The target is a DUF1491 family protein from Hyphomicrobiales.

Target sequence: MPIVWMKRAKKMRLTSQIWVSAFLRAETVAGAYAAILRKGAAGAGAIFVVHNRLDSTYTVYSPAPQTVFEAGETTERRFEKVADAVGEEEIRAYLDRQVSFDPDCWIVETERRDPPAFLTVV

Starting antibody Fv, with the heavy chain (HC) and light chain (LC) each numbered sequentially: VH: EVQLVQSGAEVKKPGSSVKVSCKASGGTFDDYAISWVRQAPGQGLEWMGVIFTLDGAANYAQKFQGRVTITADESTSTAYMELSSLRSEDTAVYYCARGESSWRRQALAYWGQGTLVTVSS VL: NFMLTQPHSVSESPGKTVTISCTRSSGSIGSNYVQWYQQRPGSAPTTVIYENNKRPSGVPDRFSGSIDSSSNSASLTISGLKTEDEADYYCQSQDSSQSSYVFGGGTKLTVL

Structure prediction before any mutation:
């Protein structure tokens, strides 16, 4: 391919539905049991990732804020850790609040001992 | 309350196929994984495969790869297991089962009543 | 890719305690949750222990589960044995790398 074409290739943000499908496949290939806990809006629904740590605790990765500068330079979804190694009751309460605030959101889970490797965490 | 109701007993000849249904009621169908587990007479439980109802993806035990097909119909809340090229060793009770909820998926909390499939000539 | 090995049978008297072992052949028993099922003759299995040591609602507290990393095994312990506890018991875990379930071979419990 011409080098000029590669430099001008448009970066495209994956729809939420496509991102979720890709994440589930990537986690499955990595040996995790991954599943959708809640479907959201296919296009641009916010995505919450739950890490089931297989020790009765959970960690949540929530959408990270983006600055105007960063939004103009990247299409990659960024996450932040907002609840770390908490029990099921606490994680359900947090996610229930997020759903009430944004009913278009997705919740996906991966079951593994190690942290999920296919997230951009800030 | 979740219930899983399976289709009735079947008698099949070697070389044929069987398709067992599993209808879910008392909850939503599209949030769960449905597993199929069989038990030959006097033997233990043997996992055959799973379908993830939200995206329709299925995984099969290696032993059954190529002979088993697991599908789901969201509109009727029904999962199906089809086993082809039947042999006498496939005589068993076939169970469908699922987790308690989307949060507790690993334990098979709800089981169908079982479907006896007898393969004889 | 691993096997779960259980004793074929165990027996004990009413009122006593029995322990059923479940040994994982490769990889750590602690790498995923272990479940235990009870199956009475002619019936579908029911869950008595999930996530290593938790009981579903309605399962009496004389049923308990544990994990022993040194022997690479899980155990189901039933205290205060009753005649209605006579059943087959299966352990189960998941092979996360293949999204598959693995059952132990089953243990027949006789209450004499």

All structures and outcomes here come from computational predictions of the interface, and none has been confirmed by experiment.

## LC S96R

What happens when LC S96, which only grazes target G31, A32 and Y33, becomes arginine?

Predicted affinity is much lower than for the starting design, which remains the running best. The antibody can no longer be placed on the target with confidence, so the arginine's contacts are unknown. A long, charged side chain may simply not fit so close to the target loop around G31.

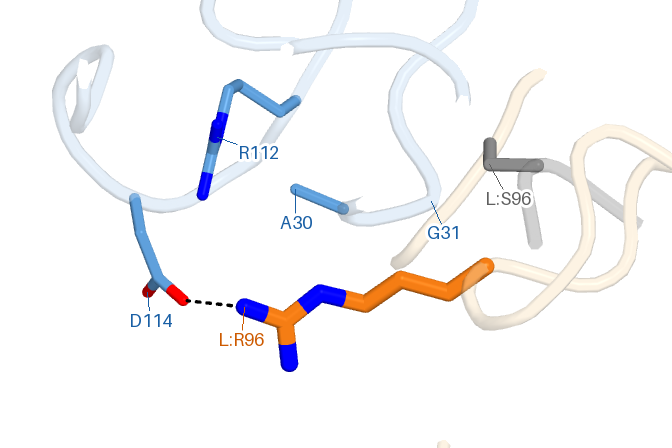
LC S96R near target A30, G31, R112 and D114, with the old side chain in gray, the new one in orange and target residues in blue. Each close-up shows one of several predicted models, with close polar atoms joined by dashes; the description keeps to bonds found in a majority of the models.

## LC S31D and LC Y33I

LC S31 lightly touches target L54 and R113, while LC Y33 rests on target L54 and hydrogen-bonds to the backbone of target S56. How do aspartate and isoleucine fare in their respective places?

Together they give far lower predicted affinity than the running best, and no reliable binding pose. Isoleucine has neither tyrosine's ring nor its hydroxyl, which is a plausible cause, but this design cannot separate the two substitutions.

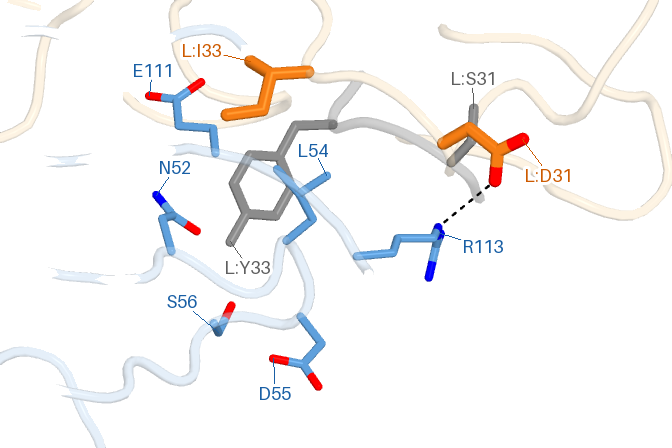
LC S31D and LC Y33I with target N52, L54, D55, S56, E111 and R113.

## HC Q106Y

HC Q106 forms a hydrogen bond with target E111. What does tyrosine do here?

It lowers predicted affinity sharply and leaves the arrangement of the complex uncertain. Tyrosine can also donate a hydrogen bond, but its rigid ring probably cannot put the hydroxyl where glutamine's amide meets the carboxylate.

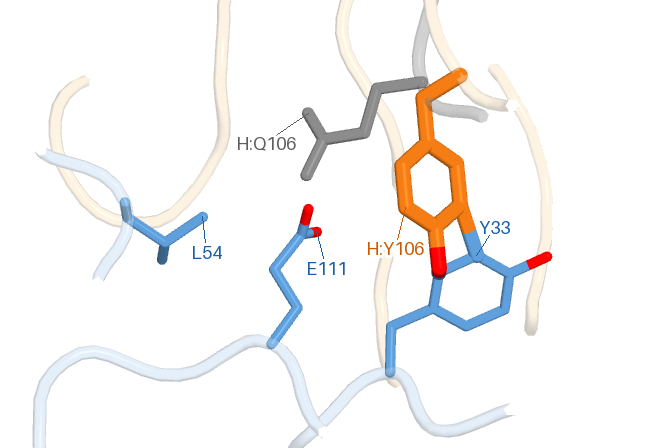
HC Q106Y beside target Y33, L54 and E111.

## HC F52L and HC Q106V

HC F52 lies against target Y33, and HC Q106 hydrogen-bonds to target E111. What follows when they become leucine and valine?

Predicted affinity is much lower than that of the running best, and no dependable pose emerges. Valine's side chain cannot hydrogen-bond, and leucine gives up an aromatic contact. Either loss, or both, could be responsible.

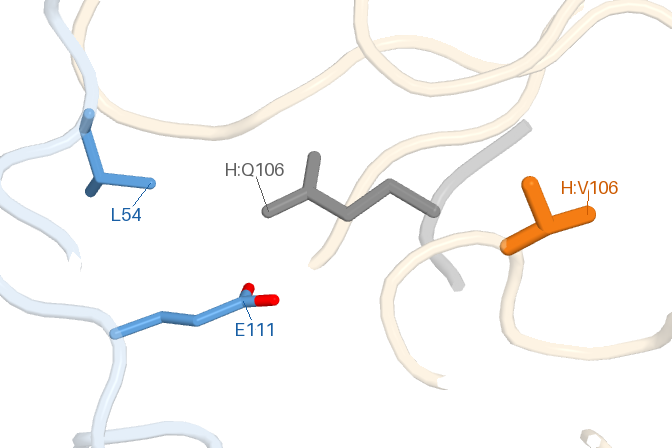
HC Q106V with target L54 and E111.

## LC Y33F

LC Y33 meets target L54 and hydrogen-bonds to the backbone of target S56. What is the effect of phenylalanine, which keeps the ring and omits the hydroxyl?

This small change brings far lower predicted affinity, with no trustworthy placement of the antibody. Since only the hydroxyl is removed, its bond to the target backbone appears to be an important anchor.

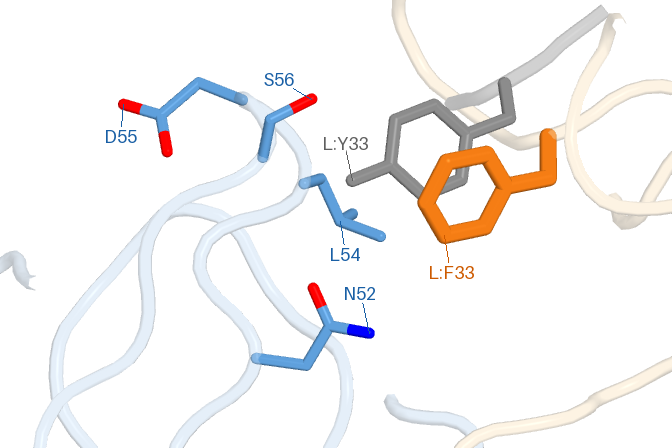
LC Y33F next to target N52, L54, D55 and S56.

## LC S96L

How does leucine compare with LC S96, which sits at the fringe of target G31, A32 and Y33?

Predicted affinity is lower, though the drop is smaller than with arginine, and the starting design is still the running best. The pose is too uncertain to read contacts from. A charged and a nonpolar replacement both lose ground, which points to size as the shared problem.

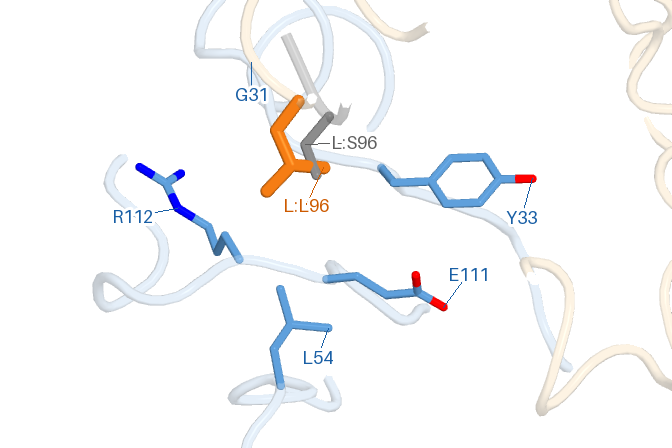
LC S96L among target G31, Y33, L54, E111 and R112.

## HC S102V and LC Q94Y

HC S102 just reaches target L37, and LC Q94 lies against target Y33. What comes of valine at the first position and tyrosine at the second?

Predicted affinity is higher, and both substitutions carry forward in the new running best. HC V102 now packs against target L37, while LC Y94 keeps the contact with target Y33. Elsewhere, HC R105 gains a hydrogen bond to the backbone of target Y33, and LC S96 settles against target G31 and hydrogen-bonds to its backbone.

Valine offers a nonpolar partner to a leucine, and tyrosine offers a broad face to another aromatic ring. Both are reasonable explanations, but neither substitution is tested alone.

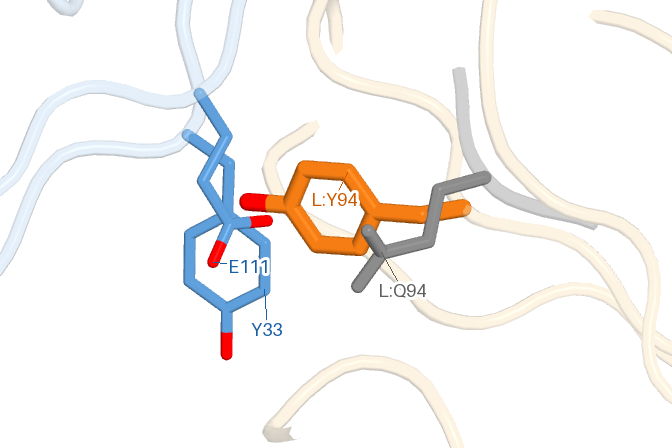
LC Q94Y with target Y33 and E111.

## LC Y33F in the new background

In the running best, LC Y33 rests on target L54 and hydrogen-bonds to the backbone of target D55 and S56. How does phenylalanine fare in this setting?

Once again predicted affinity is much lower, and the binding mode is unresolved. The same result in two backgrounds strengthens the inference that the hydroxyl helps hold this target loop.

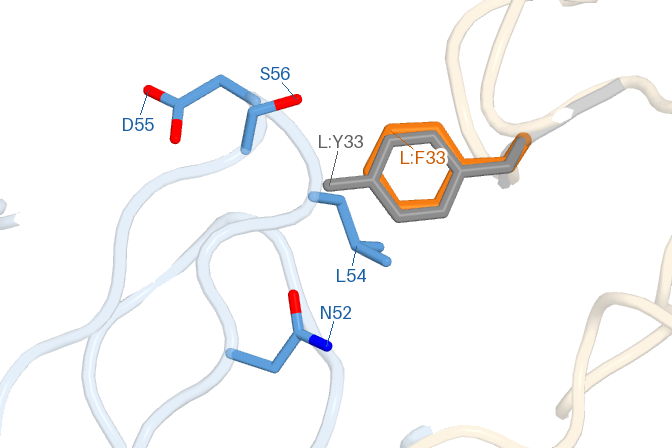
LC Y33F, laid onto the earlier design's pose, with target N52, L54, D55 and S56.

## LC Y33N

What if polar asparagine replaces LC Y33, the partner of target L54 and of the target backbone at D55 and S56?

The design has far lower predicted affinity than the running best and no convincing pose. Asparagine can hydrogen-bond, but it is probably too short to reach the same backbone and offers little surface to the leucine. Taken with phenylalanine, this suggests the position needs ring and hydroxyl together.

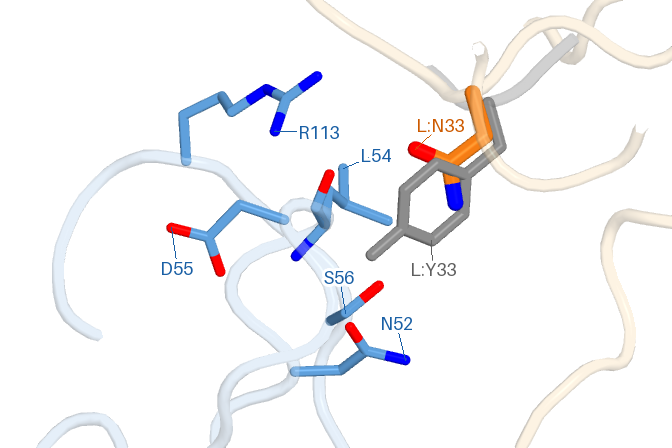
LC Y33N near target N52, L54, D55, S56 and R113.

## HC R105F

HC R105 forms salt bridges with target E109 and E111, presses against target Y33, A35 and E111, and hydrogen-bonds to the backbone of target Y33. What does phenylalanine change?

Predicted affinity ends up much lower, and the new contacts cannot be assigned reliably. A phenyl ring can pack, but it supplies neither charge nor hydrogen bond donors, so the target glutamates would probably face a nonpolar group in place of their counterion.

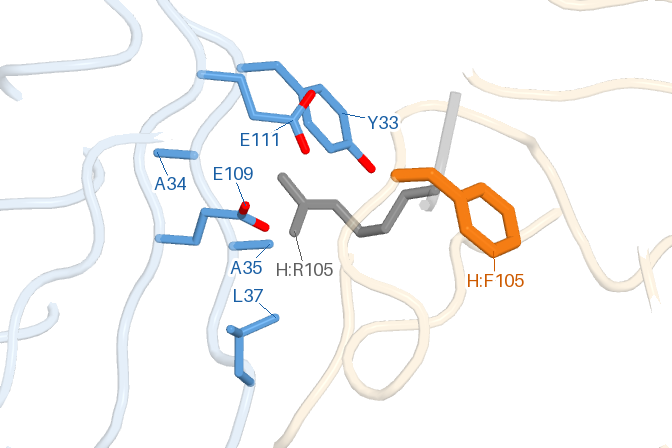
HC R105F with target Y33, A34, A35, L37, E109 and E111.

## HC A58T

HC A58 makes no consistent contact with the target. Does threonine here make a difference?

It does: predicted affinity is higher, and HC A58T joins the running best. The threonine makes no lasting target contact either. The only new feature is that HC R104 lies close to target R92, a pairing of like charges that would not be expected to help. The contacts do not explain this gain.

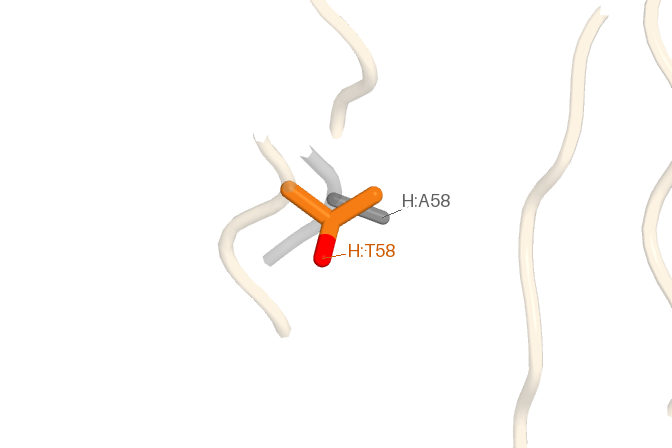
HC A58T, with no target residue close enough to be drawn.

## LC N32D

LC N32 brushes target L54. What is the result of aspartate, similar in shape but negatively charged?

The result is much lower predicted affinity than the running best, without a well-defined complex. The charge may be costly beside a nonpolar leucine, or the amide may help shape the loop that carries LC Y33. A light contact does not mean a position is free to change.

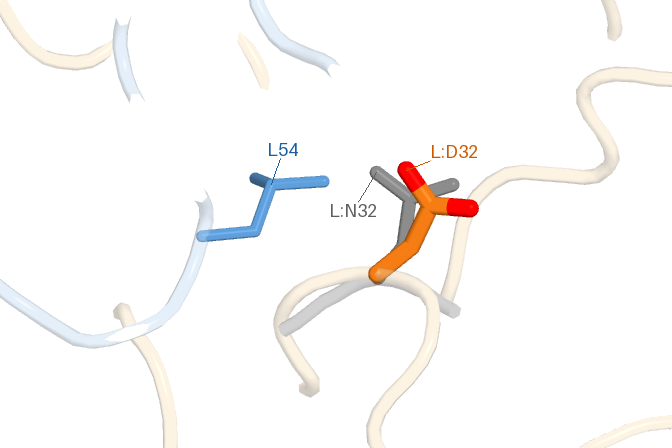
LC N32D beside target L54.

## LC S96G

LC S96 now sits against target G31 and hydrogen-bonds to its backbone. What happens when glycine removes the side chain?

Predicted affinity comes out higher, so this design becomes the running best. LC G96 loses the hydrogen bond and only skims target T28 and G31, while HC R104 is no longer close to target R92.

Arginine and leucine both did worse than serine in the starting design, so this spot seems to favor minimal bulk. Glycine may let the loop settle more comfortably, and reduced charge repulsion could also contribute.

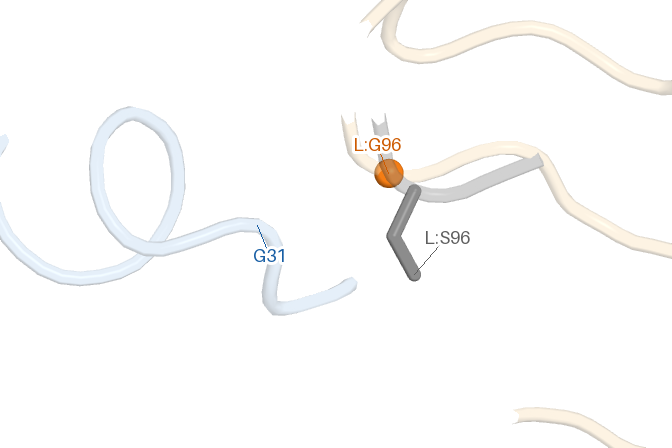
LC S96G next to target G31.

## HC V102F

HC V102 packs against target L37. How does a larger nonpolar residue, phenylalanine, compare?

Its predicted affinity is lower, and the running best keeps valine. HC F102 reaches target R92 as well as L37, HC W103 gains contact with target E88, and LC Y33 hydrogen-bonds to target N52. However, HC R104 loses its salt bridge with target E88, HC R105 loses its bond to the backbone of target Y33, and HC L54 parts from target R38. The ring seems to buy extra packing at the cost of its neighbors' polar contacts.

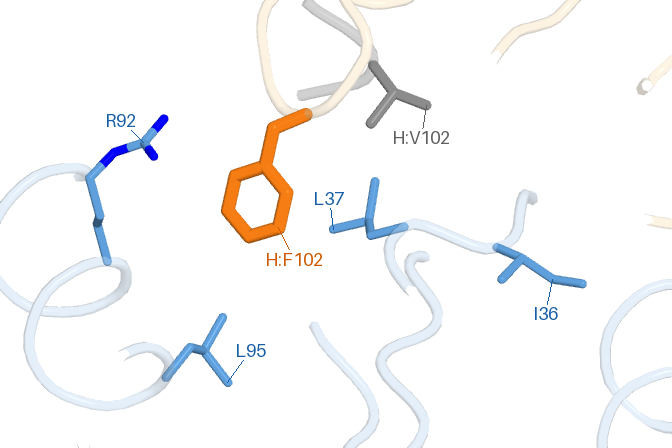
HC V102F with target I36, L37, R92 and L95.

## HC L54W

HC L54 lies across target I36, R38 and K39. What does tryptophan do in its place?

It makes predicted affinity far lower than that of the running best. The pose shifts, and HC W54 meets target L24, A34 and A35 instead. LC Y33 gains contacts with target N52 and the backbone of target L54, but HC F52 leaves target Y33 and A35, and HC V102 leaves target L37. The indole is probably too large for leucine's site, and accommodating it elsewhere disrupts the surrounding packing.

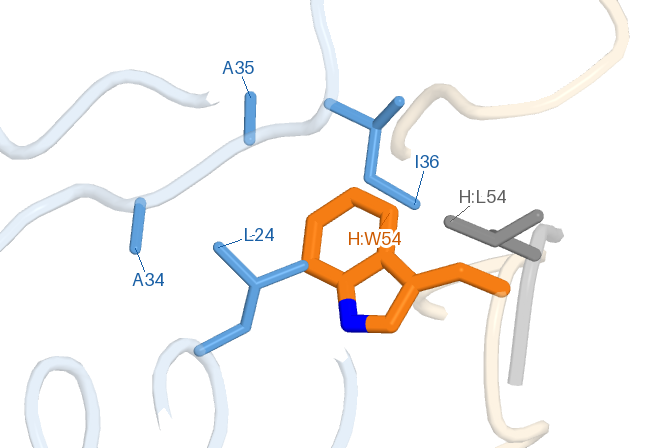
HC L54W, with the old binder laid onto the new pose, near target L24, A34, A35 and I36.

## HC R105W

HC R105 pairs with target E109 and E111, contacts target Y33 and A35, and hydrogen-bonds to the backbone of target Y33. How does tryptophan, an aromatic residue with a hydrogen bond donor, perform here?

Predicted affinity is much lower, no clear pose is found, and the running best stands. As with phenylalanine, the likely reason is that a neutral ring cannot replace arginine's charge and reach at this acidic patch.

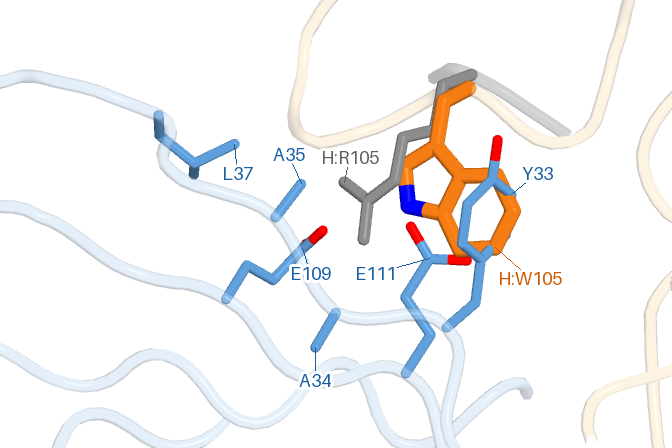
HC R105W, laid onto the earlier design's pose, with target Y33, A34, A35, L37, E109 and E111.

## The best design and what the predictions favor

The best design of the series carries HC A58T, HC S102V, LC Q94Y and LC S96G, and its predicted affinity is much higher than that of the starting design.

Its sequence: VH: EVQLVQSGAEVKKPGSSVKVSCKASGGTFDDYAISWVRQAPGQGLEWMGVIFTLDGATNYAQKFQGRVTITADESTSTAYMELSSLRSEDTAVYYCARGESVWRRQALAYWGQGTLVTVSS VL: NFMLTQPHSVSESPGKTVTISCTRSSGSIGSNYVQWYQQRPGSAPTTVIYENNKRPSGVPDRFSGSIDSSSNSASLTISGLKTEDEADYYCQSYDGSQSSYVFGGGTKLTVL

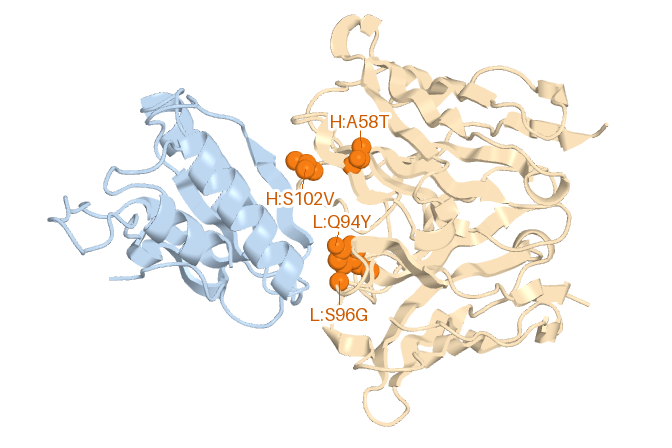
The whole final complex, with the target in pale blue, the binder in pale orange and the side chains that differ from the start as orange spheres.

In this confidently modelled interface, the third HC binding loop supplies both polar and nonpolar contacts. The predictions favor arginine at HC 105, facing target E109 and E111, and glutamine at HC 106, hydrogen-bonded to target E111. Alongside them, HC R104 pairs with target E88 and HC W103 covers target L37, I91, R92 and L95, although neither is varied here.

Along the target strand from Y33 to R38, the predictions favor packing groups of matched size. Aromatic HC F52, LC Y94 and LC Y101 surround target Y33, while the smaller HC L54 and HC V102 meet target I36 and L37, respectively. The gain from HC V102 and LC Y94 is seen only as a pair. The target loop from L54 to S56 calls for tyrosine at LC 33, and the loop at target G31 prefers glycine at LC 96. Threonine at HC 58 is favored for reasons the contacts do not reveal.

The predictions argue against aromatic replacements at HC 105 or HC 106, removal of the LC Y33 hydroxyl, aspartate at LC 32, and added bulk at LC 96, HC 54 or HC 102, even where a larger side chain makes new contacts.